Student: What kind of surface does this binder cover?

Tutor: A mostly helical patch bordered by strands and loops, where tryptophan and aliphatic side chains lie among many acidic ones. It belongs to a Bdellovibrio protein, the Activator of Hsp90 ATPase homologue 1/2-like C-terminal domain-containing protein. All structures and binding outcomes here are computed, not measured.

Student: The target sequence is: MVTKIEKTISLKAPREDIWRALTKKNELSQWWNEGVILQPDIGGIFQEPWIDSEGQKHLASGRVVYSRENHDIVFTWHEHEWRPEWETECMLKIEDKGEERTVTLQHYGWEHFPDAQRESLQKEFDVVWDIHLKDLKKYIESGPH

The starting minibinder, 81 residues long, is: GDDDDDDSVMELFLRLARRVIEALRRILIEAALRGEITEDEVIDIIEKLRDQFDNEEVKEMLEEAKHRVRRIFARINSSSQ

The two are predicted to dock like this:
Amino acid sequence: MVTKIEKTISLKAPREDIWRALTKKNELSQWWNEGVILQPDIGGIFQEPWIDSEGQKHLASGRVVYSRENHDIVFTWHEHEWRPEWETECMLKIEDKGEERTVTLQHYGWEHFPDAQRESLQKEFDVVWDIHLKDLKKYIESGPH
Amino acid sequence: GDDDDDDSVMELFLRLARRVIEALRRILIEAALRGEITEDEVIDIIEKLRDQFDNEEVKEMLEEAKHRVRRIFARINSSSQ
Repeated sequence: MVTKIEKTISLKAPREDIWRALTKKNELSQWWNEGVILQPDIGGIFQEPWIDSEGQKHLASGRVVYSRENHDIVFTWHEHEWRPEWETECMLKIEDKGEERTVTLQHYGWEHFPDAQRESLQKEFDVVWDIHLKDLKKYIESGPH
Repeated sequence: GDDDDDDSVMELFLRLARRVIEALRRILIEAALRGEITEDEVIDIIEKLRDQFDNEEVKEMLEEAKHRVRRIFARINSSSQ
């Protein structure tokens, strides 16, 4: 009965362009951040480094556990300050909808967290994903890449 | 204890306050993303609001909101082009 984060955006772009934006480092750097890696093969690396306002370095990391080129990818997510047993999963899924594509983000597995941290983290990531997906849409629809 | 009904009224008030503060935080972040205010102005608004309350739990909620704003902006501003 654990809620998941679920967001869907519509994109005016071919599947291949969207997949490339999600999996190529030179494109991830355009809408997510310069250090992000999401290698699309099963067992591939996910990384998101970032620096907080106090100058402390953070790293989200994981591995791809499912991948179907141009369709969907699932990868694990662990942040360096989380307890070792705390891990979530993210799915990004591309679907056709008429002349457009949709991208659905799901971020789940929060049931592994204590109640106090579960709600707080889900609310933080909910805002973060709204922003990232808006930036993805802006990037893809702002011109040829 | 579970039999302390007066504590449940305060608990309900604090839950409402938390929901209002979370909604405000989202509104301010969205305004900053539209360029209407800066991240520093979001922080200043939260700090000024915190200074208007004497209730320590509400002040702590506003400090947490400030921390979350900083984390969110640091994360989304890391090296995107």

Each trial mutates the best binder so far, the parent. The first combines R26K and S78L. R26, on helix 1, forms salt bridges with the target's D126 and D130, near its K7, while S78, in the tail after helix 3, rests against target W50. What happens?

Tutor: The variant is a much poorer predicted binder, with no reliable placement on the target. Lysine may not span two carboxylates as arginine does, but either mutation could be responsible.

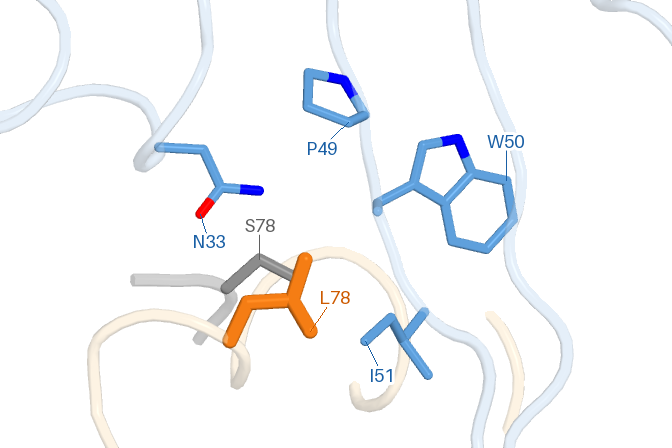
S78L beside target N33, P49, W50 and I51, with the old side chain gray, the new one orange and target residues blue. In every panel, a dashed line is a polar contact in that particular model; only those that persist from model to model count as bonds in the text.

Student: What about R70T with S79E? R70, on helix 3, lies against target S53, and S79 grazes target N33.

Tutor: The pair is expected to hurt. T70 hardly reaches S53, and the binder's new glutamate sits near target E34. That repulsion plausibly outweighs a contact gained between binder I29 and target V127.

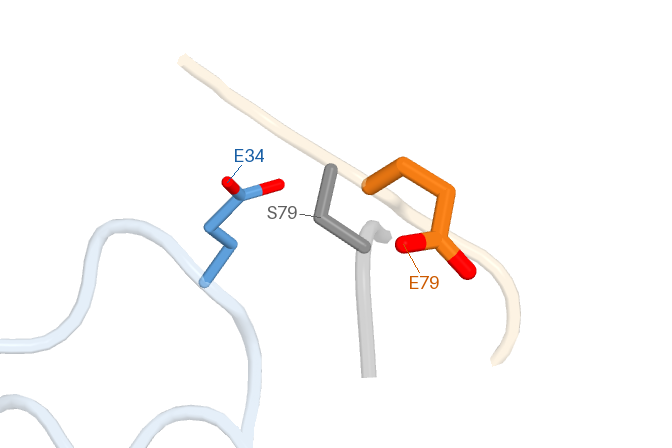
S79E beside target E34.

Student: And I76F with S78N, where the isoleucine meets target I131 and the serine meets target W50?

Tutor: These are predicted to be strongly deleterious, and no dependable complex emerges. Phenylalanine may be too bulky beside I131, though its effect is not isolated.

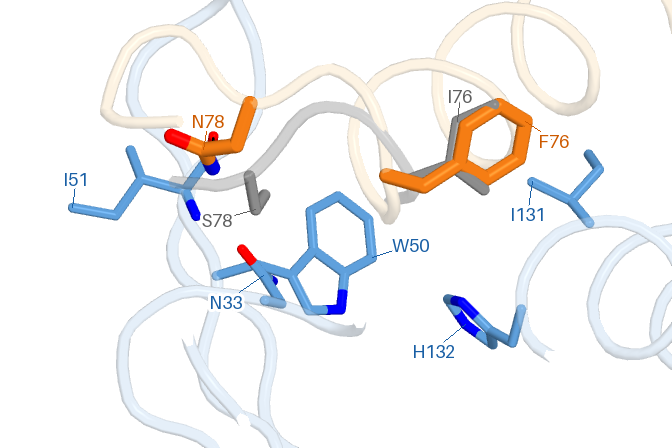
I76F and S78N with target N33, W50, I131 and H132.

Student: Next are R71E and R75Y on helix 3. Both arginines touch target W50. R71 pairs with target E81 and E124, while R75 pairs with target E48 and E79 and contacts F125 and V128.

Tutor: This is a far poorer predicted binder, without a trustworthy pose. Removing two positive charges and adding a negative one probably suits this cluster of glutamates badly.

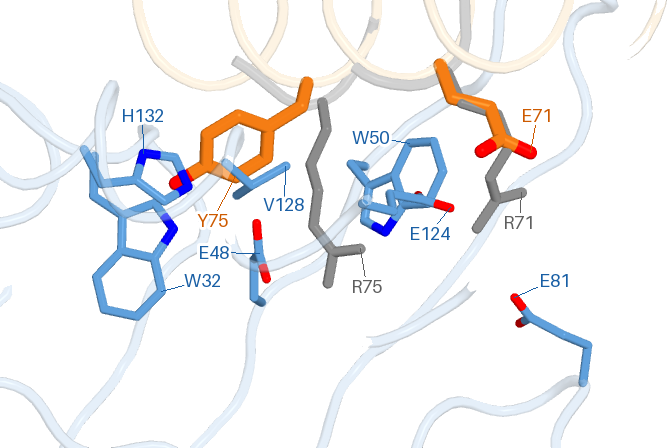
R71E and R75Y laid onto the parent's pose, with target E48, W50, E81 and E124.

Student: How do I72L and Q81R fare? I72 sits against target E124 and V127, and Q81 has no lasting contact.

Tutor: They are expected to hurt badly, leaving the binder's position uncertain. Leucine's different branching may fit poorly, but the terminal arginine cannot be excluded as the cause.

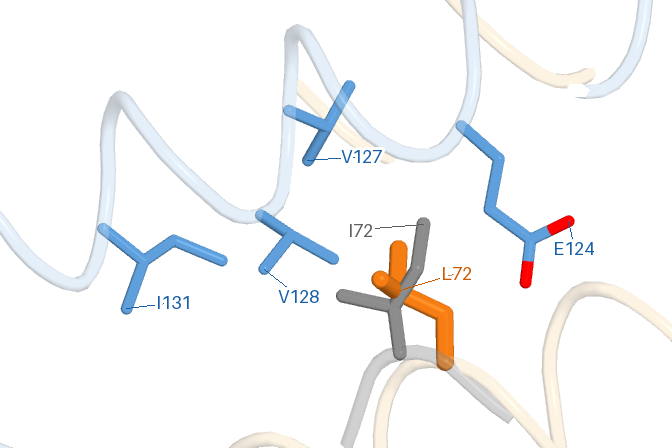
I72L among target E124, V127, V128 and I131.

Student: What of L33R with S79K? L33, on helix 1, touches target I131, and S79 only brushes target N33.

Tutor: The result is a better predicted binder and becomes the parent. Both new side chains form salt bridges with target D135, and K79 also lies against target W32 and N33. Binder E30 gains a bridge to target K134. Complementing D135 likely helps, though neither mutation can take sole credit.

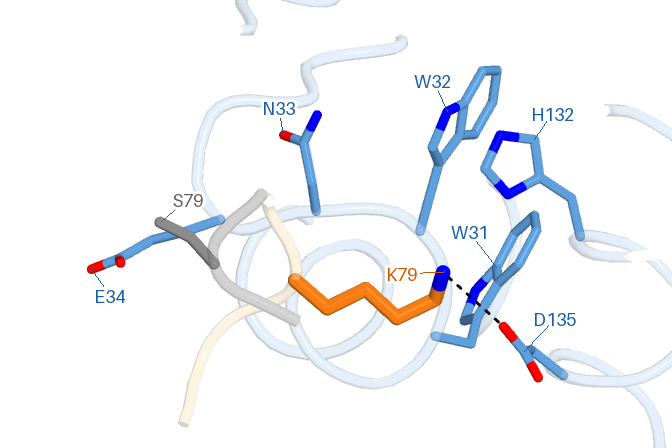
S79K with target W32, N33, E34 and D135.

Student: Then come E22K and E64L. E22, on helix 1, bridges to target K123 near target E119, and E64, on helix 3, skims target S120.

Tutor: Together they are predicted to be highly deleterious, with no convincing binding arrangement. Reversing the charge at 22 probably turns attraction to K123 into repulsion.

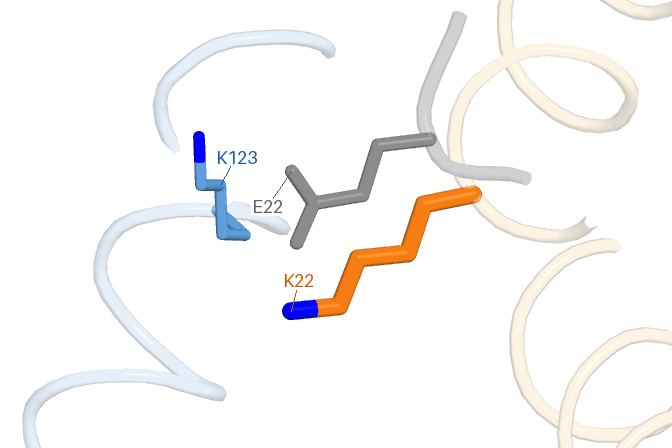
E22K beside target K123.

Student: And R70F with S78A? In this parent, R70 just reaches target S53, and S78 contacts target N33 and W50.

Tutor: That gives a poorer predicted binder. F70 settles against S53, and binder R26 and R75 add contacts, but A78 keeps only N33. Losing the W50 contact may cost more than those gains return.

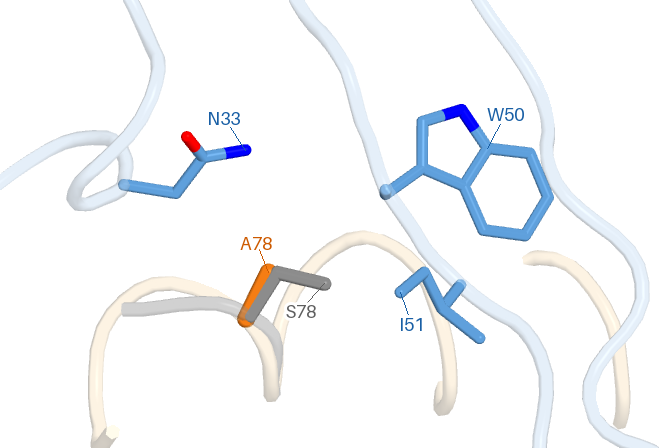
S78A with target N33, W50 and I51.

Student: What about E22P with S78T, changing the partner of target K123 and that same serine beside N33 and W50?

Tutor: The combination is expected to hurt greatly. P22 makes no persistent contact, and T78 keeps W50 but loses N33. Proline removes a salt bridge and, lacking a backbone amide hydrogen, may also disturb helix 1.

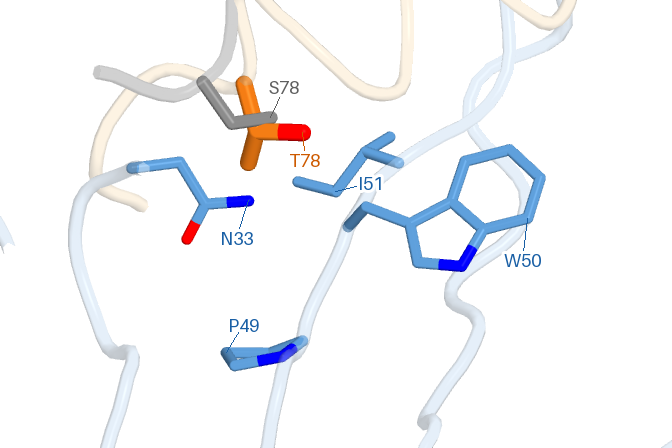
S78T with target N33, P49, W50 and I51.

Student: Does R70K alone matter, given the arginine's light touch on target S53?

Tutor: It is predicted to be neutral, so the parent stays. Lysine touches S53 just as lightly, which suggests that either basic side chain serves at this edge.

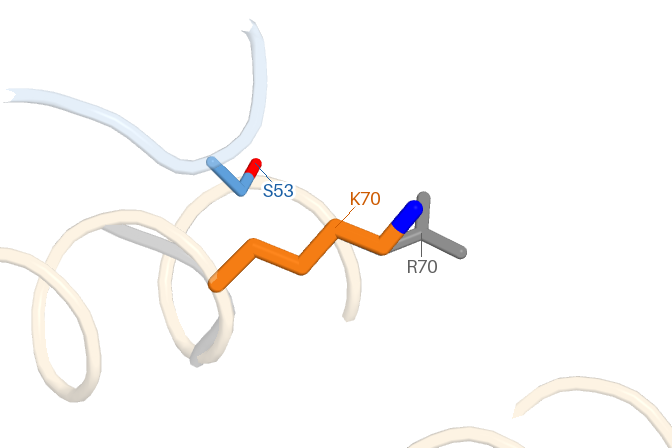
R70K beside target S53.

Student: Suppose R70K comes with R33E, replacing an arginine that pairs with target D135?

Tutor: Then the prediction is deleterious. K70 still grazes S53, while E33 touches target I131 without bridging to D135, and the link from binder E30 to target K134 disappears. Since R70K alone changes little, the charge reversal is the likely cause.

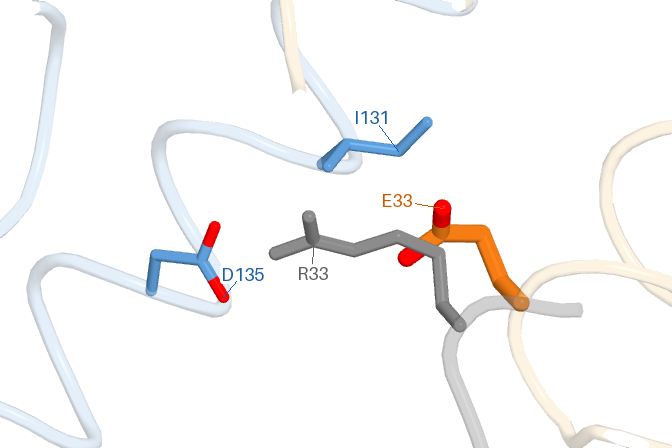
R33E with target I131 and D135.

Student: How about R75F and S80N? R75 sits among target E48, E79, W50, F125 and V128, while S80 brushes target S29 and E34.

Tutor: Predicted binding is about unchanged, and the parent is kept. However, the binder adopts a different pose. F75 lies against target M91, L92, K93, T104 and Q106, with a backbone hydrogen bond to K93, and N80 makes one to target E95. This is therefore no evidence that phenylalanine can replace arginine at the original site.

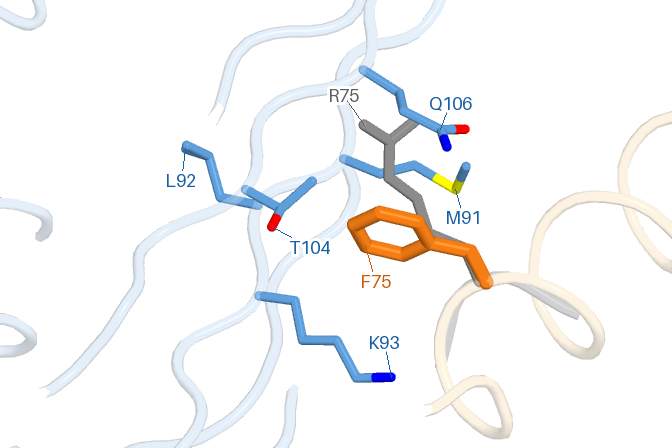
R75F with the parent laid onto the new pose, beside target M91, L92, K93, T104 and Q106.

Student: And E64Q with S80W? E64 has only a faint contact with target S120, as S80 does with S29 and E34.

Tutor: These are expected to neither help nor hurt, and are not carried forward. Neither new residue holds a contact, so even tryptophan's large ring appears to add nothing here.

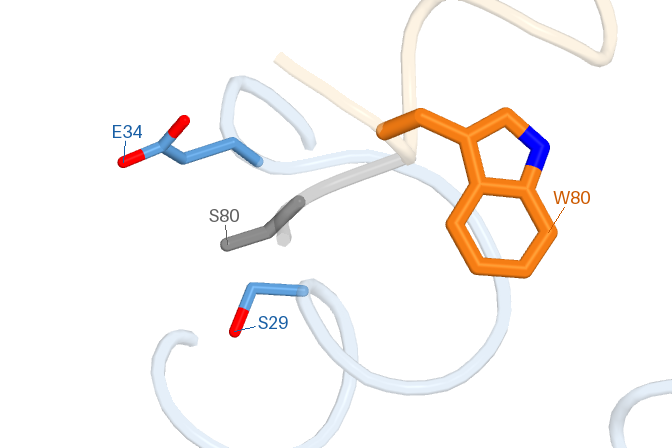
S80W with target S29 and E34.

Student: What happens with I72V and A74Y on helix 3? I72 contacts target E124, V127 and V128, and A74 nestles against target W50 and D52.

Tutor: They make a much poorer predicted binder. V72 only skims target V128 and I131, while Y74 keeps alanine's partners and adds S53. Other contacts shift, including loss of the bridge from binder E30 to target K134. Valine may underfill its space, or tyrosine may displace the helix.

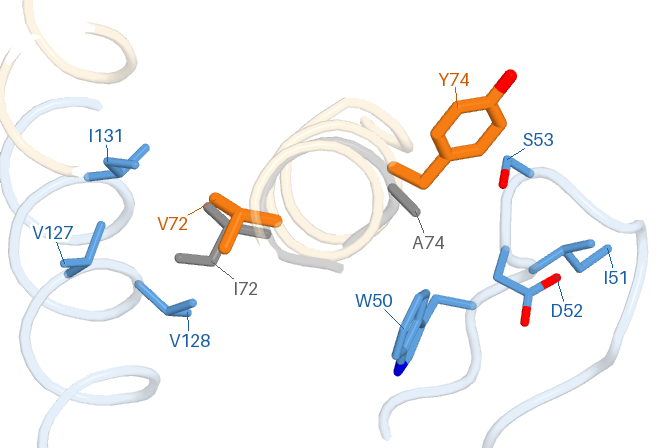
I72V and A74Y with target W50, D52, S53, V127, V128 and I131.

Student: What does R75A do alone, at the arginine that bridges to target E48 and E79 and lies along W50, F125 and V128?

Tutor: It is predicted to be severely deleterious, and the binder has no well-defined pose. Arginine offers both a charged tip for carboxylates and a long stem for nonpolar neighbors, and this site probably depends on that combination.

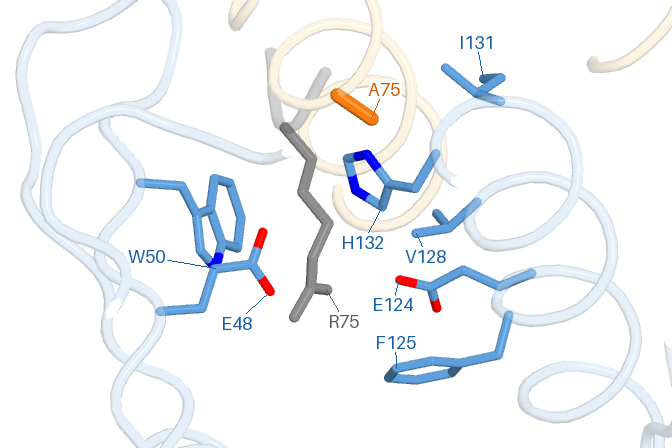
R75A with target E48, W50, F125 and V128.

Student: And S78Q by itself, at the serine touching target N33 and W50?

Tutor: This is expected to help, and it joins the parent. Q78 keeps W50, hydrogen bonds to the backbone of target I51, and makes a backbone-to-backbone hydrogen bond with target E34. Binder K79 also gains target Q30, although R68 and R75 each lose some packing. Glutamine's reach and polar tip probably help secure the tail. The earlier replacements at 78 all come with a second mutation, so they say little about this position alone.

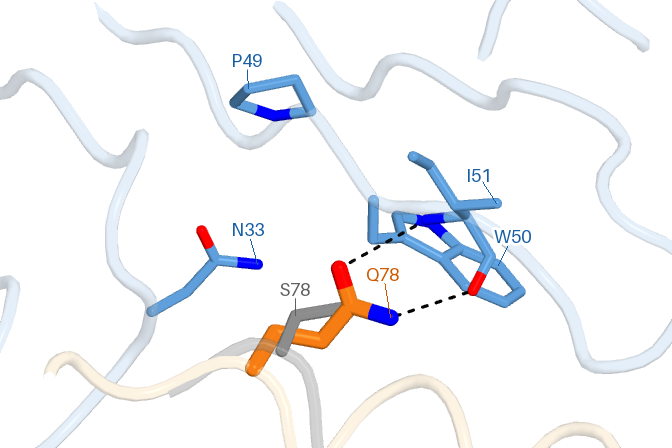
S78Q with target N33, P49, W50 and I51.

Student: What about E30M with R68I? Binder E30 pairs with target K134 but lies near D130. R68, on helix 3, hydrogen bonds to target S120 and bridges to E124.

Tutor: The pair is predicted to be beneficial, and both are kept. M30 rests on target I131, and I68 against target K123 and E124. Binder E64 gains a bridge to K123, while R75 loses its bridge to E48 and leans on E124. Added nonpolar packing and less repulsion near D130 may repay the lost polar contacts, but the two contributions cannot be separated.

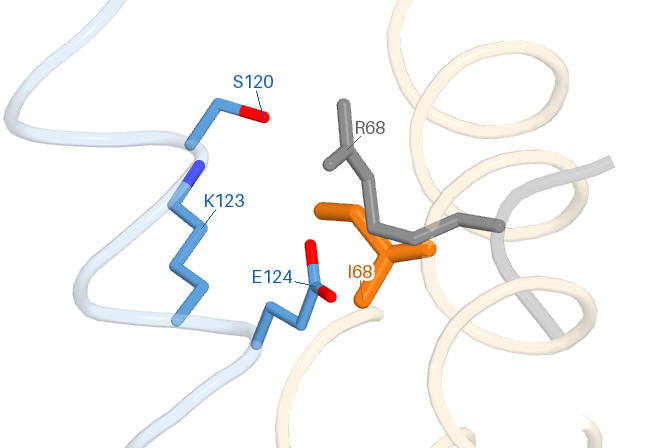
R68I with target S120, K123 and E124.

Student: How does A74K fare, at the alanine against target W50 and D52?

Tutor: It is a far poorer predicted binder. K74 touches D52 and S53 but loses W50, although binder R75 regains target E48. Taken with the tyrosine variant, this suggests that the space suits a small side chain, even with an acidic neighbor.

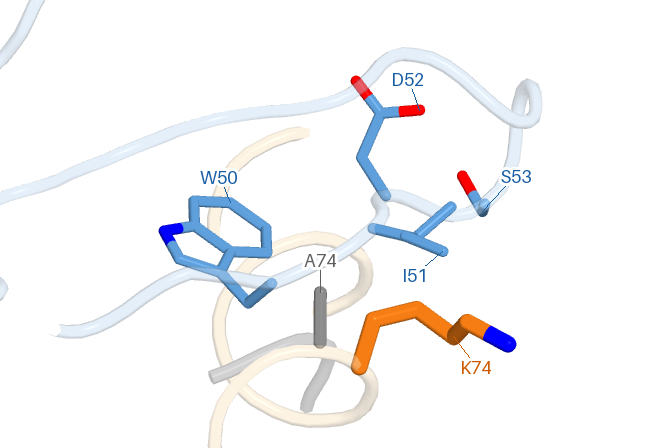
A74K with target W50, I51, D52 and S53.

Student: And E22D with R70K? E22 forms a salt bridge with target K123, and R70 still grazes target S53.

Tutor: These are expected to help, giving a new parent. D22 keeps the bridge and also packs against K123, while K70 remains marginal. Binder R25 now touches K123 despite their like charges, E64 loses its bridge there, and R75 recovers target E48. As R70K is neutral in an earlier parent, the shorter acid is the likelier contributor, though it is not tested alone.

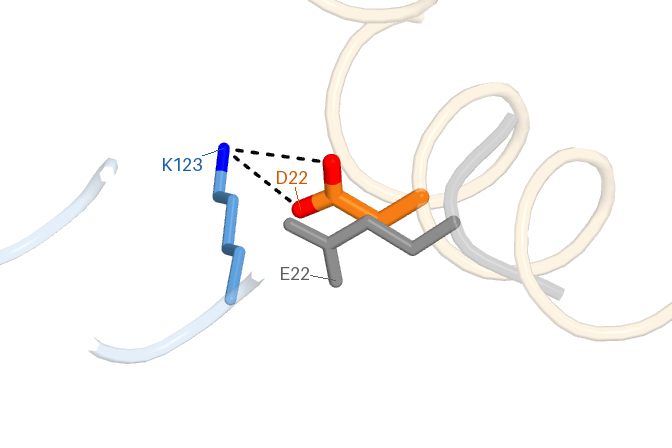
E22D beside target K123.

Student: Where does that leave the design?

Tutor: This parent is the best overall, a far better predicted binder than the start, with a confidently modelled interface. It carries E22D, E30M, L33R, R68I, R70K, S78Q and S79K.

Its sequence is: GDDDDDDSVMELFLRLARRVIDALRRILIMAARRGEITEDEVIDIIEKLRDQFDNEEVKEMLEEAKHIVKRIFARINQKSQ

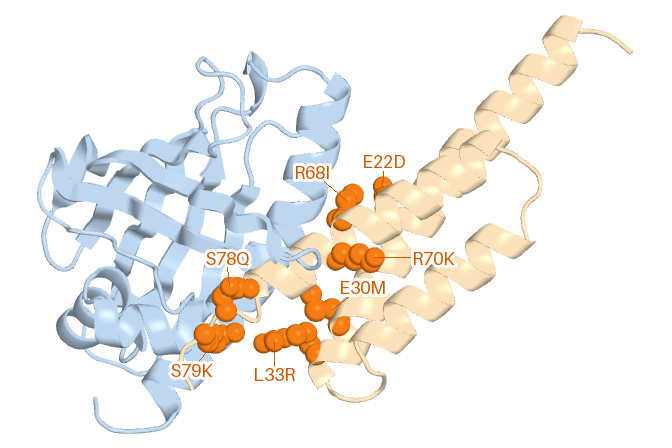
The final complex, with the target pale blue, the binder pale orange and side chains that differ from the start as orange spheres.

Student: So what does this target want from a binder?

Tutor: The predictions favor positive side chains facing its acidic groups. Binder R71 and R75 serve the target glutamates around W50, R26 meets target D126 and D130, and R33 and K79 meet target D135. Opposite target K123, they favor an acid at binder position 22.

Between these charges, they favor nonpolar packing along the target helix from K123 to I131, supplied by binder M30, I68, I72 and I76. Beside target W50, they prefer a small alanine at 74 and a glutamine at 78 that can reach the target backbone. Binder positions 64 and 80 look more tolerant, and 70 accepts arginine or lysine.

They argue most clearly against trimming R75, enlarging A74 or putting an acid at 33. Less certainly, because the evidence comes from paired mutations, they disfavor acids at 71 and 79, lysine or proline at 22, and reshaping the isoleucines at 72 and 76.